# Antibody mutations against a Flavobacteriaceae TonB C-terminal domain-containing protein

Target, a TonB C-terminal domain-containing protein from Flavobacteriaceae: MLRRTLSFLFFILLCTSCEYFWSSSSTSKSNLEVANTIIDFTKVDTYPVFSDCENYAESDNQKDCFYKMLPQKLGESLSKEDIKVKKVVNDVAWIDILIDNTGRTSLVDIISTTEIDEQIPDFRKIIEQSINRLPTMFPAKKQGILVRSQYRMAIEVKTI

Starting antibody Fv, numbered sequentially along each chain: VH: QVQLQQSGAELMKPGASVKISCKATGYDFIFGNMEWVKQRPGHGLEWIGEIGLYRLKPHYNEKFKGKATFTADKSSNTAYMQLSSLTSEDSAVYYCARIALRGGRSIYYWGQGTSVTVSS VL: DIKMTQSPSSMYASLGERVTITCKASQDISNYLNWFQQKPGKSPKTLIYRASKLADGVPSRFSGSGSGQDYSLTISSLEYEDMGIYYCLQMYRGPRTFGSGTKLEIK

Predicted structure:
Amino acid sequence: MLRRTLSFLFFILLCTSCEYFWSSSSTSKSNLEVANTIIDFTKVDTYPVFSDCENYAESDNQKDCFYKMLPQKLGESLSKEDIKVKKVVNDVAWIDILIDNTGRTSLVDIISTTEIDEQIPDFRKIIEQSINRLPTMFPAKKQGILVRSQYRMAIEVKTI
Amino acid sequence: QVQLQQSGAELMKPGASVKISCKATGYDFIFGNMEWVKQRPGHGLEWIGEIGLYRLKPHYNEKFKGKATFTADKSSNTAYMQLSSLTSEDSAVYYCARIALRGGRSIYYWGQGTSVTVSS
Amino acid sequence: DIKMTQSPSSMYASLGERVTITCKASQDISNYLNWFQQKPGKSPKTLIYRASKLADGVPSRFSGSGSGQDYSLTISSLEYEDMGIYYCLQMYRGPRTFGSGTKLEIK
Repeated sequence: MLRRTLSFLFFILLCTSCEYFWSSSSTSKSNLEVANTIIDFTKVDTYPVFSDCENYAESDNQKDCFYKMLPQKLGESLSKEDIKVKKVVNDVAWIDILIDNTGRTSLVDIISTTEIDEQIPDFRKIIEQSINRLPTMFPAKKQGILVRSQYRMAIEVKTI
Repeated sequence: QVQLQQSGAELMKPGASVKISCKATGYDFIFGNMEWVKQRPGHGLEWIGEIGLYRLKPHYNEKFKGKATFTADKSSNTAYMQLSSLTSEDSAVYYCARIALRGGRSIYYWGQGTSVTVSS
Repeated sequence: DIKMTQSPSSMYASLGERVTITCKASQDISNYLNWFQQKPGKSPKTLIYRASKLADGVPSRFSGSGSGQDYSLTISSLEYEDMGIYYCLQMYRGPRTFGSGTKLEIK
């Protein structure tokens, strides 16, 4: 009598473990990558300055440093997120970001796809947190005045 | 200003296929998706699916898999929906639509609609 | 699929009346909801995005409210040009799903 009940309870535990194992084995890691293309809506005279770019005196060198460093810094921040998906994802989302006149960066908005939204329920929150981790920059200038500036960037979502 | 111009009305026979075009202007074509919506008289609006315009990757409502096929041509800023094996149930007005991001606003813009009539 | 339950299906209201239309989602959609107006023979026109934000060129008598599963569109003072069919759309998950529509007619 006791051996039969133990065998039944052991079988139930194995079934629950199988469900857990099945669920765990069905997830895959996804990578968020920032494309190098940046769309500049503001067309400022002097672009925002990361500390890594302080040594550039010329406008052209300063712009190039910002355009290289922004995707790199955002990519590094996104890489801190552990993203798991149930199906293969290979999709692109578009984000608008704002760098204000104090040099702080915030998320303005996102266009994603239904596949990204389904596979990564917290996608907007993850992007927002990653943008908020960006270091404070010296803000953009236009006609000698510190101004806000706005950029559009692509986030590639790819299952590894 | 964002505009979506669709191809004209179609009168079709059962079993045929039809291809509807949607030309986008006033917003960069690759930023986001093109979506397709069906409206039958008295049946409201049904989302058929979307195509991501950067990678040209479609995502379909399961109800319309095998019925609808999405494509797009980046060089002409035009998206397409093909409907196959037409029946009377496919008689509807079909809309293209897309979200445009502009100044912190994410607003849907709609084409004018394309009427498809399937008759024997 | 997320079900959108829209009510009422139709209504009559008087000029100047406050009108409220509701949509209930089968799950939390985190304010990813649009409202559209469709006049006879026309394509839908966006009124409200992100549950509460007014689209460009939409009169201020229109407003959206709600959160979680429960959302409302309000017309503070009904005008003749407001006749038509109103739809909600959830944008939280695929497939995108519409409410069944509310036909608004003026007495």

Every structure and effect below comes from a computer model's assessment of the interface, and none was measured.

## 1. Heavy-chain I99V

Computed binding went down with I99V in CDR-H3. Isoleucine had only grazed the target's I111, whereas the shorter valine packed against it. Heavy-chain H59 and L101 also gained contacts, but heavy-chain I30 stopped packing on the target's W94. That loss may have outweighed the gains, and the starting antibody remained the incumbent.

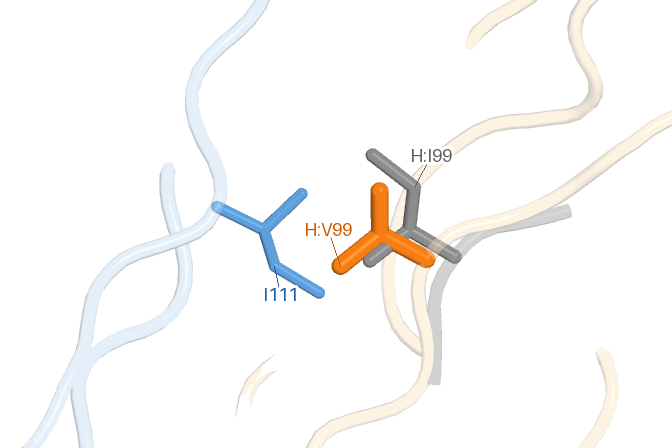
Heavy-chain I99V beside target I111, with the old side chain in gray, the new one in orange and target residues in blue. Only one of the repeated predictions is pictured each time, with dashes for its possible hydrogen bonds; a bond that most other predictions lack is treated as absent in the text.

## 2. Heavy-chain L101Y

L101Y, also in CDR-H3, was predicted to be tolerated. Leucine had packed against the target's D109, I110 and I111 and made a backbone hydrogen bond to its R152. The pose shifted, and the larger tyrosine lay against target F41 and Q150, while heavy-chain I30 lost its hold on target W94. This looked like an even trade, and the incumbent stayed.

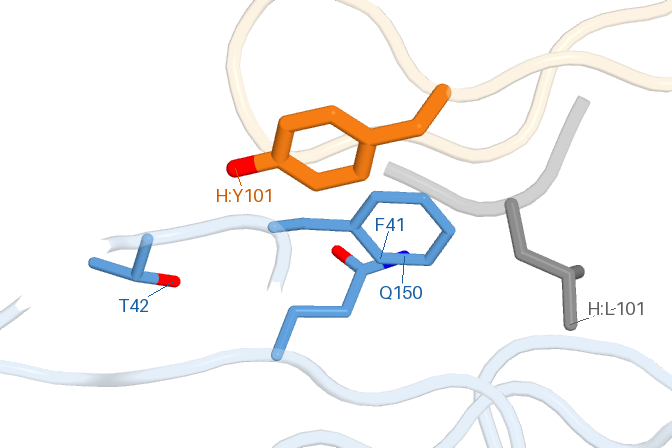
Heavy-chain L101Y with target F41, T42 and Q150, the old binder laid onto the new pose.

## 3. Heavy-chain R55Y

The predicted effect of R55Y in CDR-H2 was neutral. Arginine had hydrogen-bonded to the target's N90, packed on V92 and formed a salt bridge with E156. Tyrosine packed on target D91 and V92 and hydrogen-bonded to E156, while heavy-chain K57 lost its salt bridge to target E115. A positive charge at 55 seemed dispensable, but the mutation was not kept.

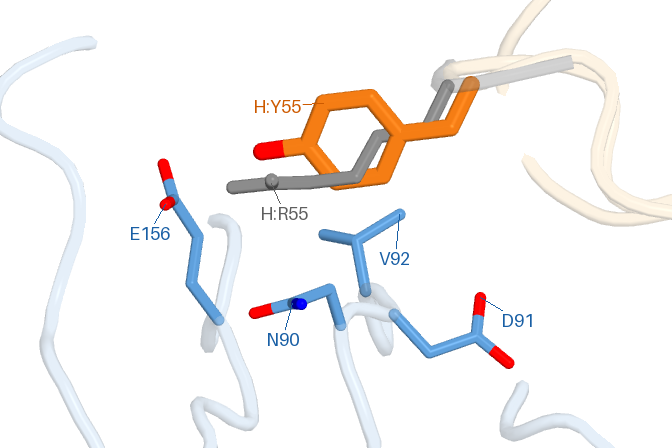
Heavy-chain R55Y with target N90, D91, V92 and E156.

## 4. Heavy-chain I30F

I30F in CDR-H1 was predicted to be severely damaging and was discarded. Isoleucine had met the target's W94 through both packing and a backbone hydrogen bond, but phenylalanine made no lasting contact. Heavy-chain R55 and K57 lost interactions too, suggesting that the bulky ring disturbed how both CDR-H1 and CDR-H2 sat on the target.

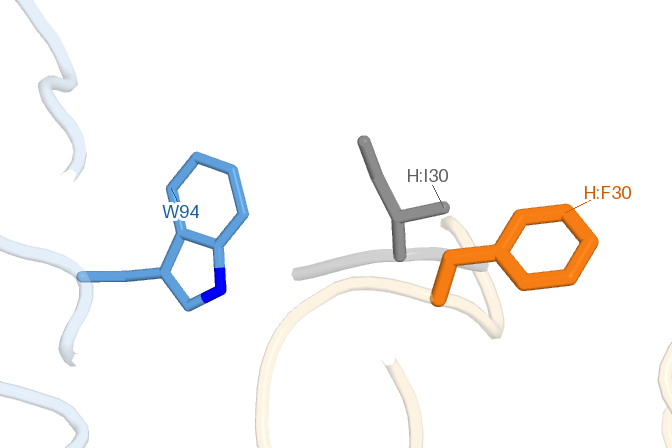
Heavy-chain I30F near target W94.

## 5. Heavy-chain L101G

Computed binding hardly moved with L101G, so the incumbent stood. Glycine gave up leucine's packing on target residues 109 to 111 but kept the backbone hydrogen bond to target R152. Heavy-chain R102 gained packing on target F41, and light-chain R96 lost its salt bridge to target D117. Leucine's greasy side chain apparently contributed little on balance.

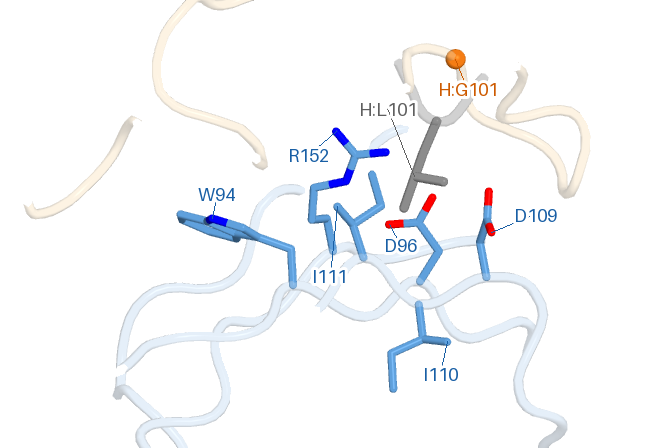
Heavy-chain L101G with target W94, D96, D109, I110, I111 and R152.

## 6. Heavy-chain Y54Q

With Y54Q in CDR-H2, the antibody was less likely to bind, by the model. Tyrosine had covered the target's V92 and W94, while glutamine only brushed W94. Heavy-chain I30 also lost both its interactions with that tryptophan, and new contacts elsewhere did not compensate. A flexible amide was probably a poor cover for this hydrophobic patch, so tyrosine stayed.

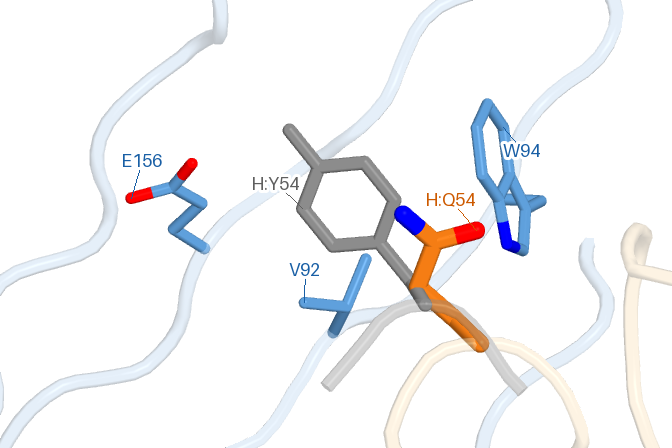
Heavy-chain Y54Q with target V92, W94 and E156.

## 7. Heavy-chain G32Q

G32Q in CDR-H1 had a strongly negative predicted effect and was dropped. Glycine had sat just within reach of the target's W94 and I111. With glutamine, the model could not place the antibody reliably, so there were no new contacts to interpret. Possibly a side chain had no room here, or the loop needed glycine's backbone freedom.

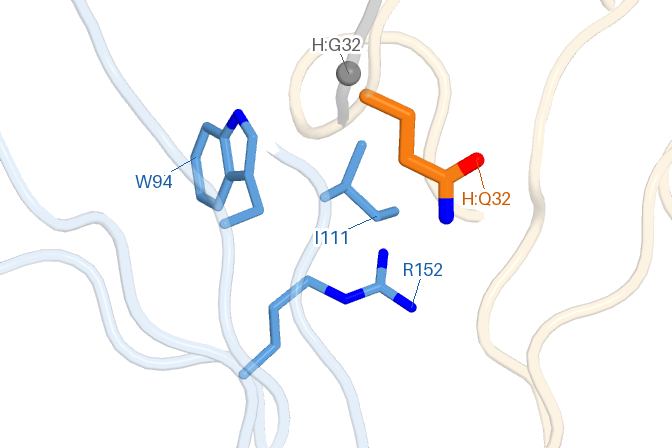
Heavy-chain G32Q with target W94, I111 and R152.

## 8. Heavy-chain H59R

H59R in CDR-H2 lowered computed binding and was not kept. Histidine had hydrogen-bonded to the target's D91 and packed on E115. Arginine formed a salt bridge with D91 and packed on target T113 and E115. That looked a sensible match for an acidic surface, and the contacts did not explain the decline.

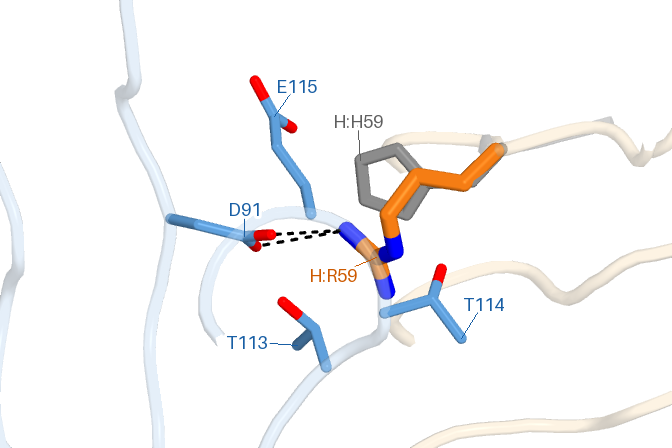
Heavy-chain H59R with target D91, T113, T114 and E115.

## 9. Heavy-chain L101F

The model predicted L101F to be damaging, leaving leucine in place. Phenylalanine kept the backbone hydrogen bond to target R152, lost leucine's contact with I110, and packed on D96, D109, I111 and R152. Most of those target residues are charged, so a nonpolar ring may have shielded them from water without offering hydrogen bonds. Tyrosine, which was tolerated, had settled elsewhere.

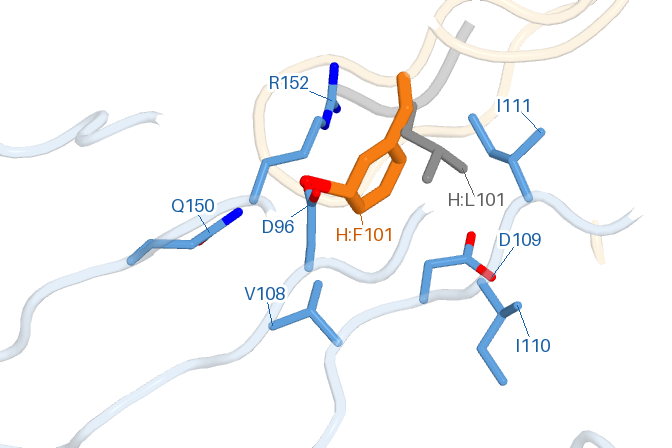
Heavy-chain L101F with target D96, D109, I111 and R152 among the surrounding residues.

## 10. Heavy-chain F31Q

Computed binding went up with F31Q in CDR-H1, and this design became the incumbent. Glutamine preserved phenylalanine's packing on the target's I39, W94 and R152 and added a hydrogen bond to R152, which heavy-chain Y27 now packed against as well. Pairing an amide with that arginine plausibly outweighed the loss of heavy-chain I30's packing on W94 and light-chain R96's salt bridge to target D117.

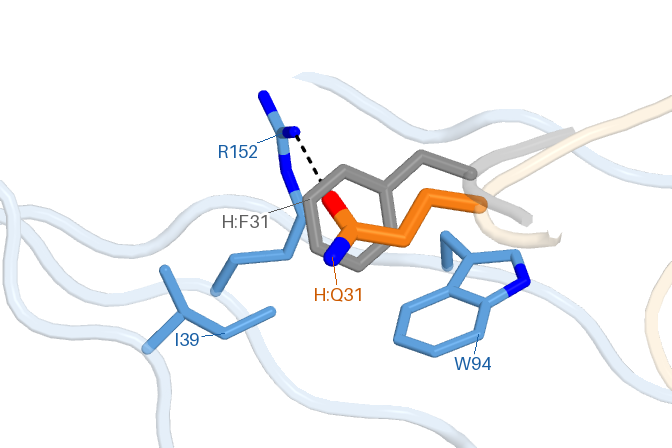
Heavy-chain F31Q with target I39, W94 and R152.

## 11. Heavy-chain R105H

R105H in CDR-H3 left the antibody about as likely to bind, by the model, and was not adopted. Arginine had been only marginally in contact with the target's D109, and histidine had no persistent partner. The position appeared too peripheral for its charge to matter much.

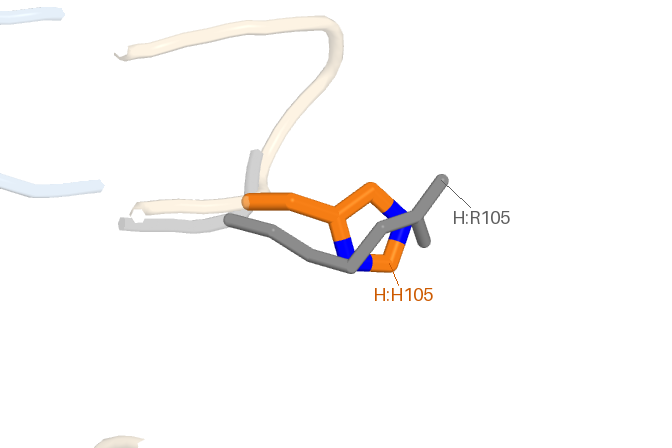
Heavy-chain R105H, with no target residue close enough to be drawn.

## 12. Heavy-chain L101S

L101S was predicted to be advantageous and joined F31Q in the incumbent. In that background, leucine had packed on the target's D96, D109, I111 and R152. Serine kept the I111 contact and the backbone hydrogen bond to R152, and it added a hydrogen bond to D109. A small hydroxyl probably suited this charged site, supplying a partner for the aspartate that leucine, glycine and phenylalanine could not.

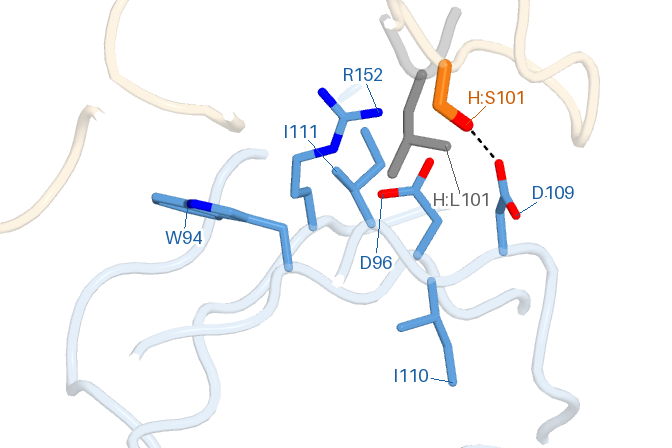
Heavy-chain L101S with target W94, D96, D109, I110, I111 and R152.

## 13. Heavy-chain R55N

The predicted effect of R55N was positive, so it was carried forward with F31Q + L101S. Arginine's packing on target V92 and salt bridge with E156 gave way to a hydrogen bond from asparagine to the backbone of target N90. Heavy-chain H59 gained packing on target D91, and heavy-chain I99 on target I111. The shorter residue may have let the neighbouring loops settle more closely.

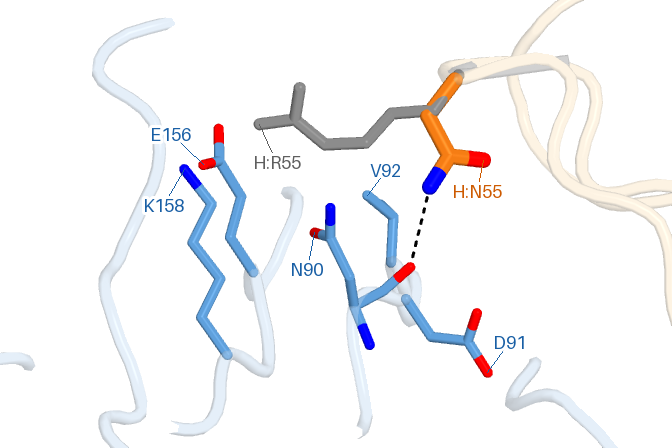
Heavy-chain R55N with target N90, D91, V92, E156 and K158.

## 14. Heavy-chain G32E

Computed binding fell sharply with G32E, and glycine was retained. Where glycine had barely reached the target, glutamate formed a salt bridge with its R152. However, heavy-chain Y27 and Q31 lost their hydrogen bonds to that arginine, and heavy-chain I30 lost its bond to target W94. Together with G32Q, this suggested that a long side chain here disrupted CDR-H1, whether charged or not.

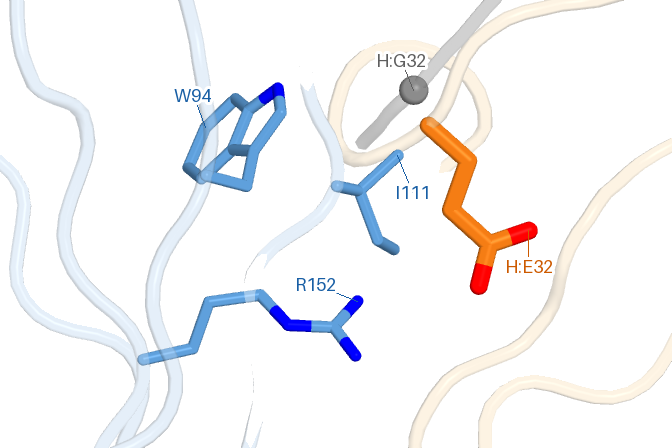
Heavy-chain G32E with target W94, I111 and R152.

## 15. Heavy-chain N33G

N33G in CDR-H1 made the antibody less likely to bind, by the model, and was rejected. Asparagine had hydrogen-bonded to the backbone of the target's S112, which glycine had no side chain to reach. The contacts gained in design 13 disappeared too, so the asparagine may have helped position the other loops.

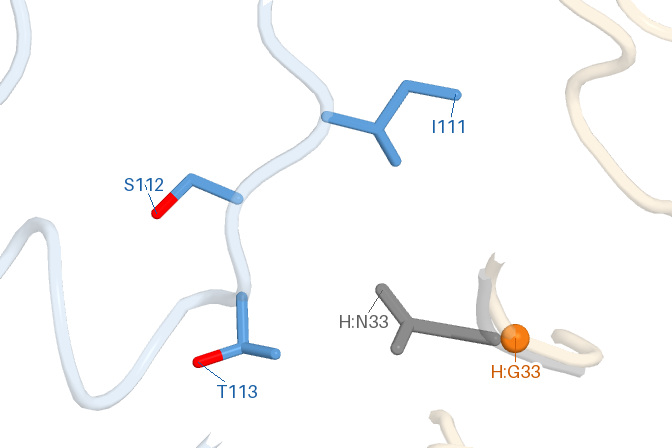
Heavy-chain N33G with target I111, S112 and T113.

## 16. Light-chain R96E

R96E in CDR-L3 was predicted to be highly damaging, and the incumbent held. Arginine had packed on the target's T114, whereas glutamate made no stable contact. Despite new salt bridges elsewhere, heavy-chain E50 lost its packing on target T113 and T114, and heavy-chain I30 its bond to target W94. A negative charge was probably unwelcome near the target's acidic helix, which carries E115, D117 and E118.

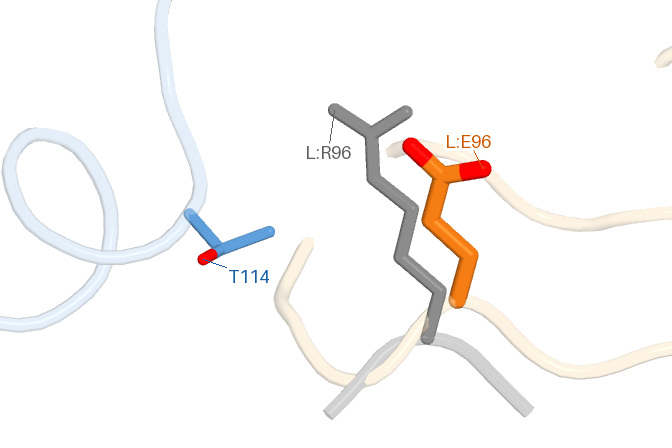
Light-chain R96E near target T114.

## 17. Heavy-chain N55Y

N55Y had a negative predicted effect, so asparagine stayed. Tyrosine packed on the target's N90, D91 and V92 and hydrogen-bonded to E156, but the bond to the N90 backbone was lost, as was heavy-chain H59's packing on D91. This agreed with designs 3 and 13: tyrosine had matched arginine, and the compact asparagine seemed to fit better than either.

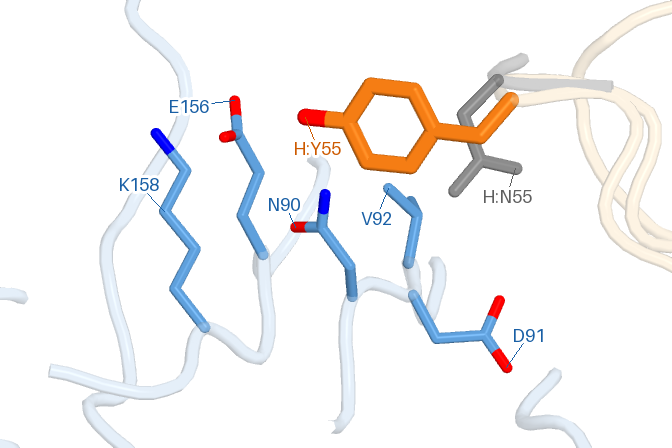
Heavy-chain N55Y with target N90, D91, V92, E156 and K158.

## The best design and what the target wants

The best was design 13, carrying heavy-chain F31Q + L101S + R55N. Its computed binding was far above that of the starting antibody, and its interface was predicted with confidence.

Final sequence: VH: QVQLQQSGAELMKPGASVKISCKATGYDFIQGNMEWVKQRPGHGLEWIGEIGLYNLKPHYNEKFKGKATFTADKSSNTAYMQLSSLTSEDSAVYYCARIASRGGRSIYYWGQGTSVTVSS VL: DIKMTQSPSSMYASLGERVTITCKASQDISNYLNWFQQKPGKSPKTLIYRASKLADGVPSRFSGSGSGQDYSLTISSLEYEDMGIYYCLQMYRGPRTFGSGTKLEIK

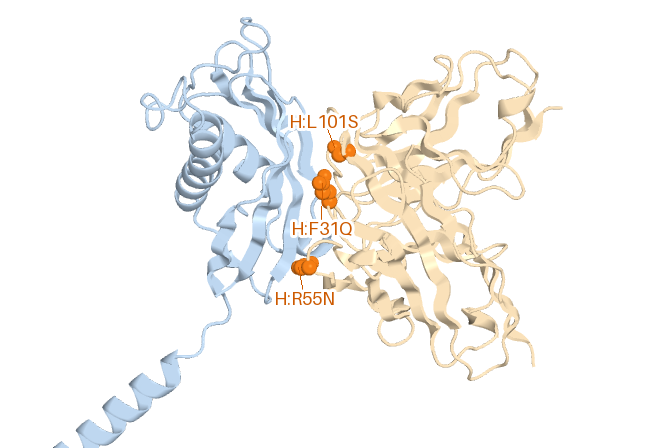
The final complex, with the target in pale blue, the binder in pale orange and the side chains that differ from the start as orange spheres.

The predictions favored neutral hydrogen-bonding side chains at three heavy-chain positions: Q31 for the target's R152, S101 for its D109, and N55 for its N90 backbone.

They also favored keeping heavy-chain I30 and the aromatic Y54 at target W94, G32 free of a side chain, and N33 bonded to the target's S112 backbone. Heavy-chain H59 did better than arginine at target D91, I99 better than valine at target I111, and light-chain R96 far better than glutamate at target T114. Heavy-chain R105 seemed to matter little. Heavy-chain Y27, W47, E50, K57 and S106 also contacted the target but were never varied.

By the model, the main things to avoid were extra bulk at heavy-chain 30 or 32 and a negative charge at light-chain 96, followed by phenylalanine at heavy-chain 101 and large residues at heavy-chain 55. New salt bridges did not rescue heavy-chain H59R or G32E. The predictions instead favored well-placed hydrogen bonds that left the antibody's hold on target W94, R152 and T114 largely intact.